# Antibody Fv variants against the Listeria putative HNH nuclease YajD

Target, YajD: MNGSKKRIIENGKSKLVPVGYVTNQRKAFEKERARTESERTKFYKSRTWQKCRYHQLLKEPLCERCLSDGVITQAVIVHHIIDTYTSIGWDKRMDPENLESICFSCHNKETFQKKAPPPN

Starting Fv: VH: EVQLVQSGAEVKKPGSSVKVSCKASGYDFLIFSIHWVRQAPGQGLEWIGEIITSYGLANYNQKFKDRATLTVDKSTSTAYMELSSLRSEDTAVYYCARIKDFGPGGLALGIWGQGTLVTVSS VL: DIQMTQSPSSVSASVGDRVTITCKASQGISSLLAWYQQKPGKSPKLLIYAGDNLESGVPSRFSDSGSGTDFTLTISSLQPEDFATYFCQQAYDSRLTFGGGTKVEIK

Folding the sequences together gives this model.
Amino acid sequence: MNGSKKRIIENGKSKLVPVGYVTNQRKAFEKERARTESERTKFYKSRTWQKCRYHQLLKEPLCERCLSDGVITQAVIVHHIIDTYTSIGWDKRMDPENLESICFSCHNKETFQKKAPPPN
Amino acid sequence: EVQLVQSGAEVKKPGSSVKVSCKASGYDFLIFSIHWVRQAPGQGLEWIGEIITSYGLANYNQKFKDRATLTVDKSTSTAYMELSSLRSEDTAVYYCARIKDFGPGGLALGIWGQGTLVTVSS
Amino acid sequence: DIQMTQSPSSVSASVGDRVTITCKASQGISSLLAWYQQKPGKSPKLLIYAGDNLESGVPSRFSDSGSGTDFTLTISSLQPEDFATYFCQQAYDSRLTFGGGTKVEIK
């Protein structure tokens, strides 16, 4: 419907805008998220990250999660303990303390087990 | 420049053992596992096992668990596959192989040895 | 273990033909499938890995499609050097398993 409008509050003021209007705050948030996702993609493709991953796997070649269960498995993935989608995880993206050697099976189990937050 | 070079062809009698070598060069031997795969004449590929070179510890296909032994010599960057109690159906080309690279791209075998023909005949 | 079922077991084709080879996994493997070419007396050669990633030096006439459990290798215009045996491999679990192979022969 072309004439549809909604009332919003922006900068403390009420105004009528078209349905589908996105606030300036929301536009800025979406733009920053897109920029940081591009930086993450560039990072994971970088030679700097490849060298970092190589050194982590040399230091700990076994899947740390399988090892904690008493199972010996070759690691093939370097996982960030604190996710690089977070500000802290991004700052620590090269920190050896924030790196974990895991196998592909354990990596997939973690991805499969991630859920929406509880409704509480 | 990454290479896996295997020992030469062997002719064996039933009941004996064979030990195939796989010498790695051009990369850090201890960071990648070595996989062993065989191919009987006119047949598909069959995974024997994997040796985690840094620890000298192996994981085996259940079919071969009682007869196959995977080992490494870290000082020469060489992996070994020994198969005991040979039978005529063990006649095959035996390959060592390594994954292409680390990361989310999975476990594709990008680096293969040239293969070692083992013939078991009376 | 993840069983890989590959079909057909052989195909007769002429130069210039489109050839398709299918591979099915017994459980989901995301996009983590590898394709190999093997010529007589030679080691398998990696062609495609992790979906549509072409190995360096592999001609663009080779492509992969599919996800989850069902995958297809396509050779868009068969060349004389493409007469070989092709294998799929699930690259998802470290207990590696392979398809039974497809021999592509001159018609």

All structures and changes in binding below came from computation on predicted interfaces, and none was measured.

## Heavy-chain loops at the target's Arg53–Leu58 helix and Val76 strand

The first variant, H:p.Ile31Asn, was strongly disfavored by the calculation relative to the starting design, the initial incumbent. (H: and L: mark the binder's heavy and light chains, unprefixed residues are the target's, and each chain is numbered sequentially.) In CDR-H1, H:Ile31 had rested against Tyr54, Leu57 and Leu58 while its backbone hydrogen-bonded to Gln74. With asparagine, no reliable binding pose emerged. A polar amide was probably a poor substitute for a branched hydrocarbon on such a greasy helix face.

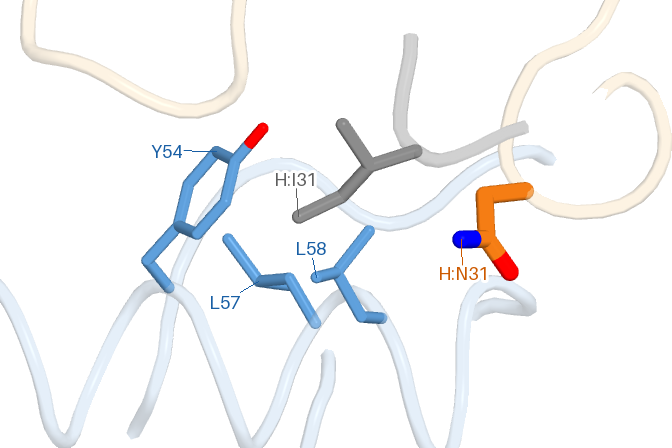
H:p.Ile31Asn, with the old side chain in gray, the new one in orange, and target residues Tyr54, Leu57 and Leu58 in blue. These views use one predicted model apiece and draw its polar contacts as dashes; the text counts only contacts that most of the models share.

With H:p.Phe102Ile in CDR-H3, the modelled interface improved, and this variant became the incumbent. Phenylalanine had touched Leu57 and Val76; isoleucine kept both and also reached Arg53 and Tyr54. The smaller, branched side chain seemed to fit better between helix and strand. The gain came even though H:Ser33 stopped packing against Gln74 and H:Asn59 lost its hydrogen bond to the Ile72 backbone.

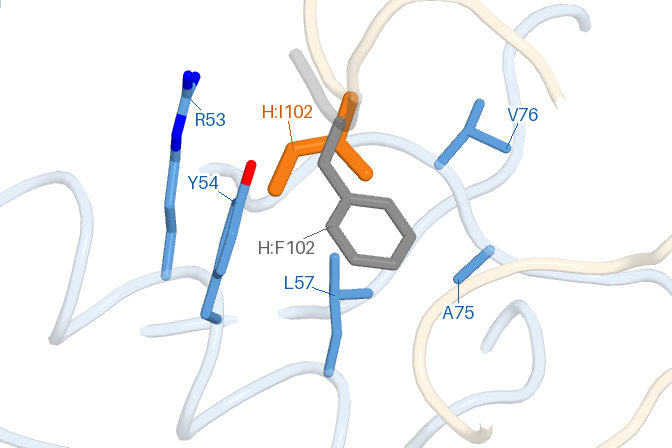
H:p.Phe102Ile beside target residues Arg53, Tyr54, Leu57, Ala75 and Val76.

Combining H:p.Ser33Ala, H:p.Ile102Leu and L:p.Ser30Gly made the modelled interface deteriorate sharply, and the incumbent stayed. Alanine removed the hydroxyl of H:Ser33, a hydrogen-bond partner of Gln74. Leucine moved the branch point of a side chain lodged against the helix, and glycine removed a CDR-L1 side chain that had only grazed Phe112. The complex could not be placed with confidence, and no single edit could be blamed.

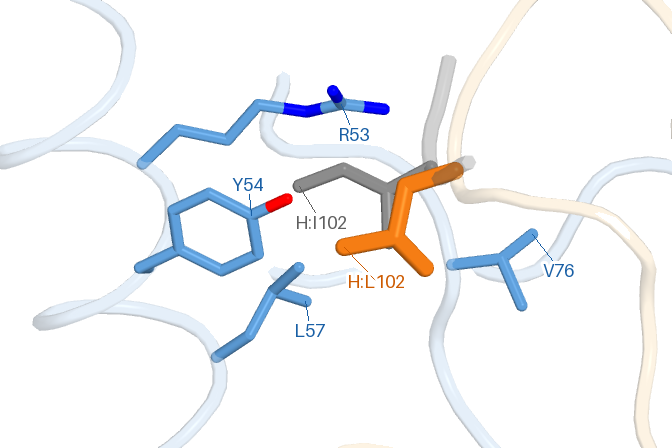
H:p.Ile102Leu with target residues Arg53, Tyr54, Leu57 and Val76.

The calculation was about indifferent to H:p.Leu30Asp, H:p.Ile102Phe and L:p.Leu32Met together, so none was kept. H:Leu30 had brushed Leu58 and Pro61, whereas aspartate brushed only Pro61. The restored H:Phe102 touched Arg53, Leu57 and Val76 but not Tyr54, and L:Met32 lay against Phe104 as leucine had. Tyr54 also swapped its hydrogen-bond partner from H:Asp101 to H:Asp28. Since phenylalanine had been the poorer residue on its own, the other edits may have offset its return.

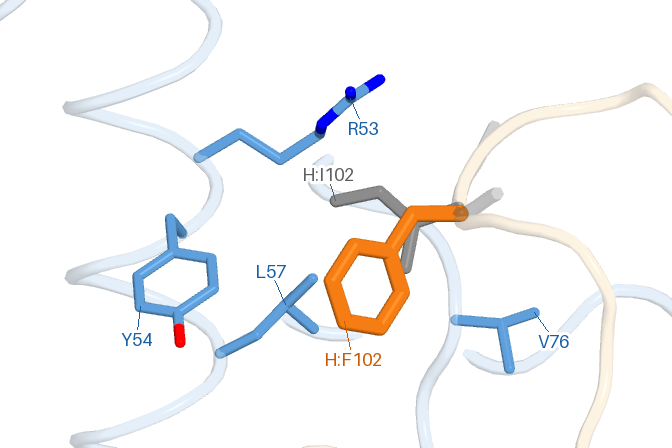
H:p.Ile102Phe with target residues Arg53, Tyr54, Leu57 and Val76.

H:p.Gly103Tyr was disfavored by the calculation and set aside. This CDR-H3 glycine had formed a backbone-to-backbone hydrogen bond with Val76. Tyrosine instead packed against Ile77, Phe104 and His107, while neighboring H:Ile102 lost Arg53, Tyr54 and Leu57. Making room for the ring apparently shifted the loop, at a cost its new contacts did not repay.

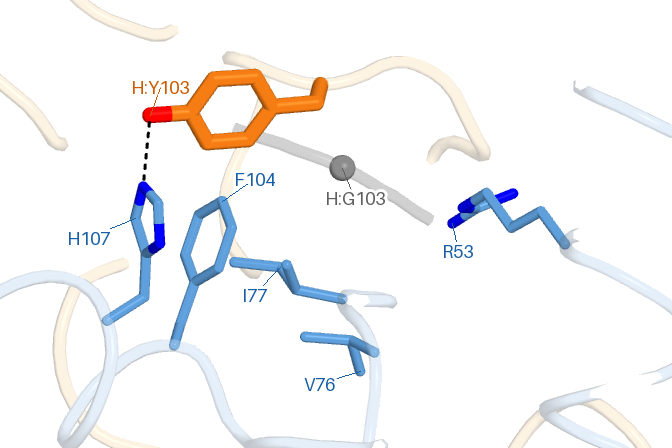
H:p.Gly103Tyr among target residues Arg53, Val76, Ile77, Phe104 and His107.

## CDR-H2 at the target's Ile72–Gln74 loop, and neighboring CDR-H1

A variant carrying H:p.Ile52Ala, H:p.Gly105Pro and L:p.Leu32Gly was heavily disfavored and dropped. In the incumbent, H:Ile52 of CDR-H2 had covered Leu62, Ile72, Thr73 and Gln74, and L:Leu32 had met Phe104. H:Gly105 had no consistent target contact. The variant gave no dependable pose. Trimming the hydrophobic side chains plausibly removed packing at separate patches, and proline may have constrained CDR-H3, but these effects could not be separated.

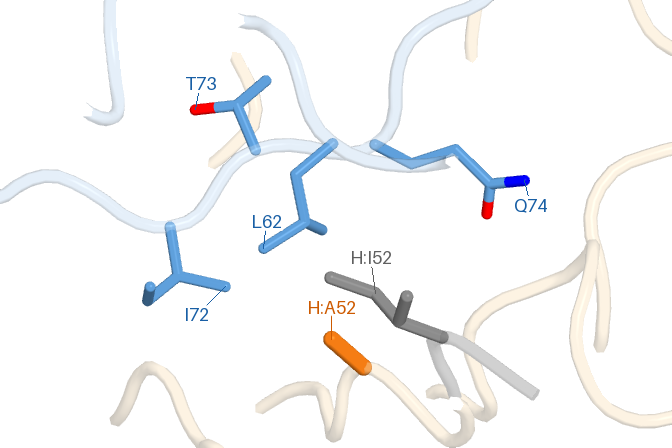
H:p.Ile52Ala facing target residues Leu62, Ile72, Thr73 and Gln74.

Under H:p.Ile31Phe, the modelled interface deteriorated greatly, so isoleucine remained. Its contacts with Tyr54, Leu57, Leu58 and Gln74 gave way to an uncertain pose. Taken with the asparagine result, this suggested that hydrophobicity alone was not enough and that the helix face also preferred a compact aliphatic shape.

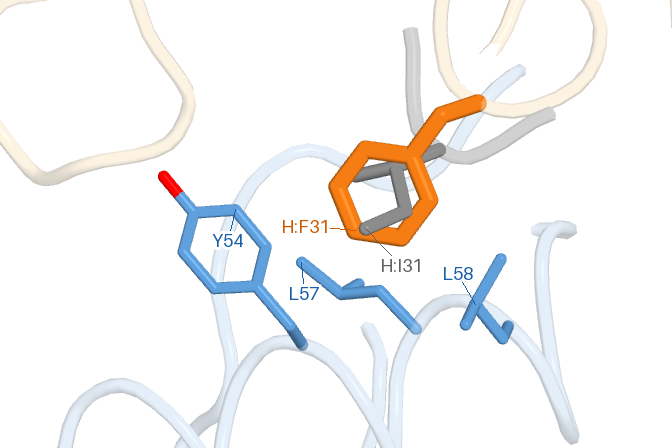
H:p.Ile31Phe next to target residues Tyr54, Leu57 and Leu58.

The calculation favored H:p.Asn59Tyr in CDR-H2, and the edit joined H:Ile102 in the incumbent. Asparagine had been making only marginal contact with Ile72. Tyrosine hydrogen-bonded to that residue's backbone, and H:Tyr55 gained packing against Ile72 too. The longer side chain probably spanned a gap that asparagine could no longer bridge steadily.

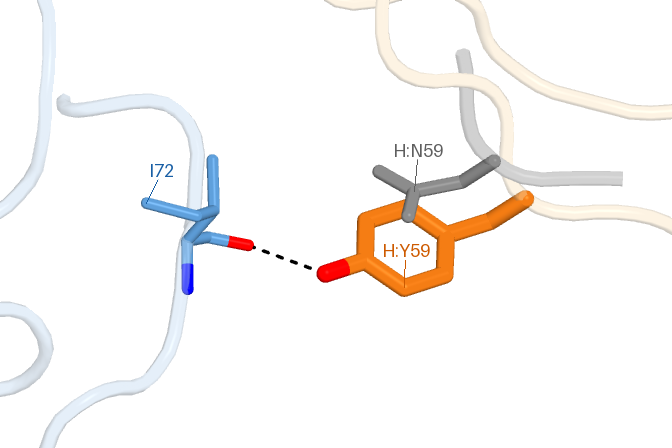
H:p.Asn59Tyr beside target residue Ile72.

## The light chain and CDR-H3 around the target's Phe104 and Val76

L:p.Ser94Asn in CDR-L3 made the modelled interface deteriorate and was not retained. Neither side chain held a persistent contact with the target, although H:Leu107 lost its packing against Val76. The effect may have been indirect; the contacts at the edited position did not explain it.

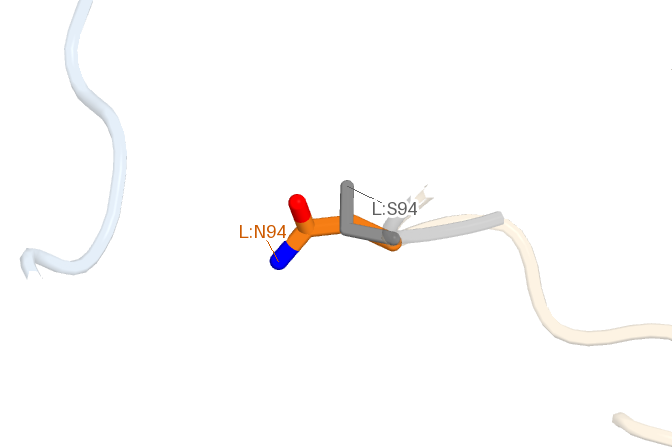
L:p.Ser94Asn, with no target residue near enough to be drawn.

H:p.Leu107Val in CDR-H3 was disfavored by a wide margin, leaving the incumbent in place. Leucine had reached Val76, whereas the shorter valine made no lasting contact. H:Ile102 also lost Arg53 and Leu57, and H:Tyr55 lost Leu62. New backbone hydrogen bonds from H:Ser33 to Gln74 and from H:Asp101 to Arg53 did not compensate. Leucine's reach may have helped to seat the whole loop.

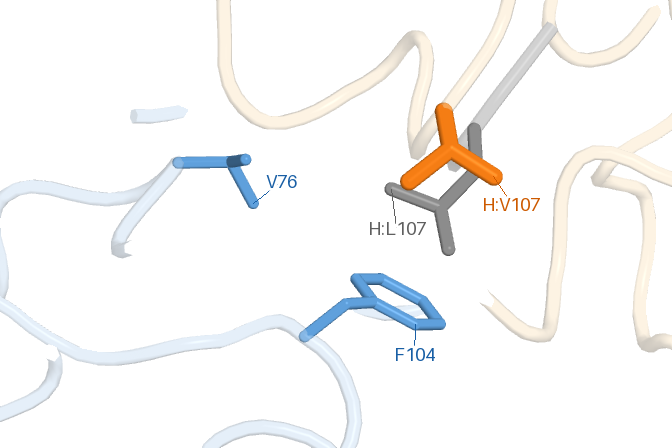
H:p.Leu107Val with target residues Val76 and Phe104.

When L:p.Ser30Met, L:p.Leu32Ala and L:p.Ala91Phe were made together, the modelled interface improved, and all three passed into the incumbent. L:Met30 reached Asn108 and Phe112, where serine had lacked a stable contact. L:Ala32 still touched Phe104, and in CDR-L3, L:Phe91 packed against that ring, which alanine had only skimmed. Shrinking one side chain may have made room to enlarge the other, though the gain belonged to the set. Elsewhere, H:Ile102 traded Val76 for Ile77, H:Leu107 lost Val76, and H:Tyr55 lost Leu62.

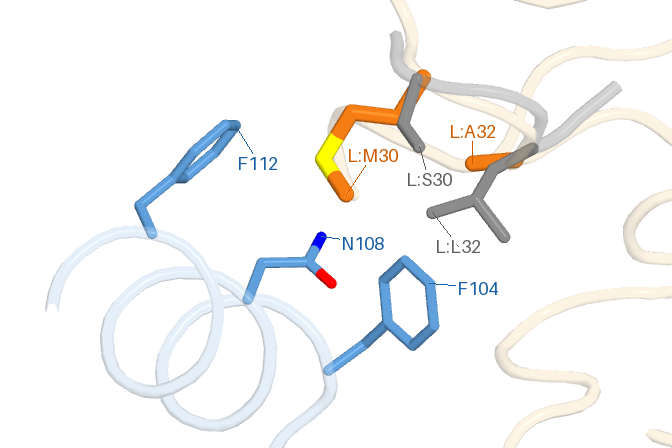
L:p.Leu32Ala and L:p.Ser30Met with target residues Phe104, Asn108 and Phe112.

## Across the target's helices, strand and Gln74 loop

The calculation strongly disfavored the combination of H:p.Ile31Phe, H:p.Tyr59His and H:p.Ile102Val, which was discarded. Here H:Phe31 kept isoleucine's partners, and H:His59 kept the hydrogen bond to the Ile72 backbone. H:Val102 held on to Leu57 but exchanged Arg53 and Ile77 for Tyr54 and Val76, giving up a backbone hydrogen bond to Arg53. Packing disappeared between H:Asp28 and Leu58, H:Ser33 and Gln74, and H:Ser54 and Pro61, while the light chain gained contacts at Asn108 and Thr111. H:Phe31 was a reasonable suspect given its earlier result alone, but this variant did not isolate it.

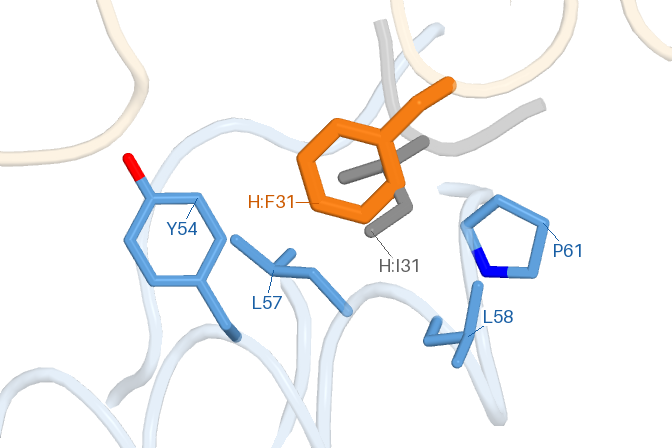
H:p.Ile31Phe with target residues Tyr54, Leu57, Leu58 and Pro61.

L:p.Phe91Leu caused a large deterioration in the modelled interface, so phenylalanine stayed. Leucine made only glancing contact with Phe104. The heavy chain also lost the H:Ser33 hydrogen bond to Gln74, the H:Asp101 salt bridge with Arg53 and the H:Ile102 backbone hydrogen bond to Arg53. Packing between the aromatic rings may therefore have steadied the orientation of the entire Fv.

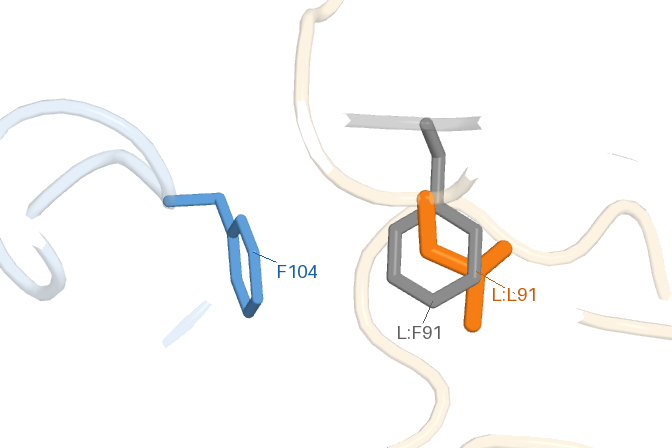
L:p.Phe91Leu opposite target residue Phe104.

H:p.Gly103Val was sharply disfavored by the calculation, and the incumbent stood. The backbone hydrogen bond with Val76 vanished, and valine found no regular contact to replace it. Tyrosine had lost the same bond, which suggested that pairing with the strand required glycine's small size or backbone freedom.

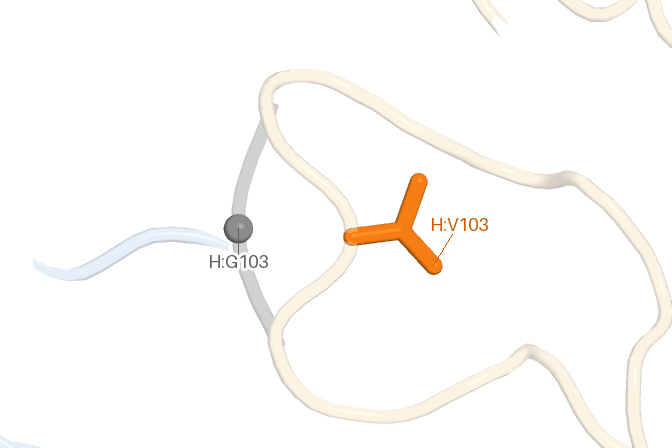
H:p.Gly103Val, with the old binder laid onto the new pose and no target residue close enough to be drawn.

With H:p.Ser33Tyr in CDR-H1, the modelled interface deteriorated severely, and the edit was not kept. Serine had both hydrogen-bonded to Gln74 and nestled against it, whereas the tyrosine variant had no trustworthy pose. Tyrosine also carries a hydroxyl, but on a ring that was probably too bulky for this spot.

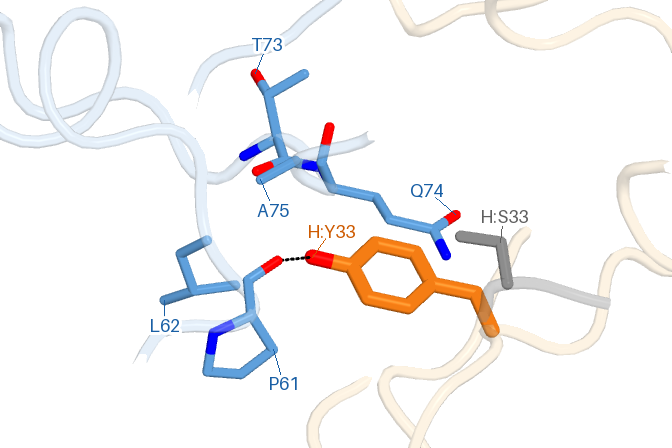
H:p.Ser33Tyr among target residues Pro61, Leu62, Thr73, Gln74 and Ala75.

## The whole interface

The best design overall carried H:p.Asn59Tyr, H:p.Phe102Ile, L:p.Ser30Met, L:p.Leu32Ala and L:p.Ala91Phe. The calculation strongly favored it over the start, and its interface was predicted with confidence.

Its sequence: VH: EVQLVQSGAEVKKPGSSVKVSCKASGYDFLIFSIHWVRQAPGQGLEWIGEIITSYGLAYYNQKFKDRATLTVDKSTSTAYMELSSLRSEDTAVYYCARIKDIGPGGLALGIWGQGTLVTVSS VL: DIQMTQSPSSVSASVGDRVTITCKASQGIMSALAWYQQKPGKSPKLLIYAGDNLESGVPSRFSDSGSGTDFTLTISSLQPEDFATYFCQQFYDSRLTFGGGTKVEIK

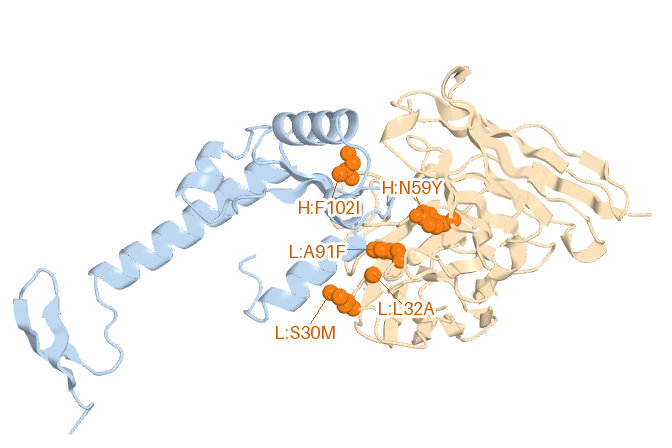
The whole final complex, with the target in pale blue, the binder in pale orange and the side chains that differ from the start as orange spheres.

Against YajD, the predictions favored branched aliphatic side chains on the Arg53–Leu58 helix: H:Ile31 against Tyr54, Leu57 and Leu58, and H:Ile102 between the helix and the strand, beside a salt bridge from H:Asp101 to Arg53. At the strand they favored H:Gly103 for backbone pairing with Val76, and leucine over valine at H:107. The Ile72–Gln74 loop was best served by a small hydrogen-bonding H:Ser33 and a long-reaching H:Tyr59, with H:Ile52 supplying hydrophobic packing. On the Phe104 helix, the preferred arrangement was an aromatic L:Phe91 together with a small L:Ala32 and a flexible L:Met30 extending to Asn108 and Phe112.

The predictions argued against asparagine or phenylalanine at H:31, a bulky ring at H:33, replacing glycine at H:103, smaller side chains at H:107 or L:91, and, for less clear reasons, asparagine at L:94.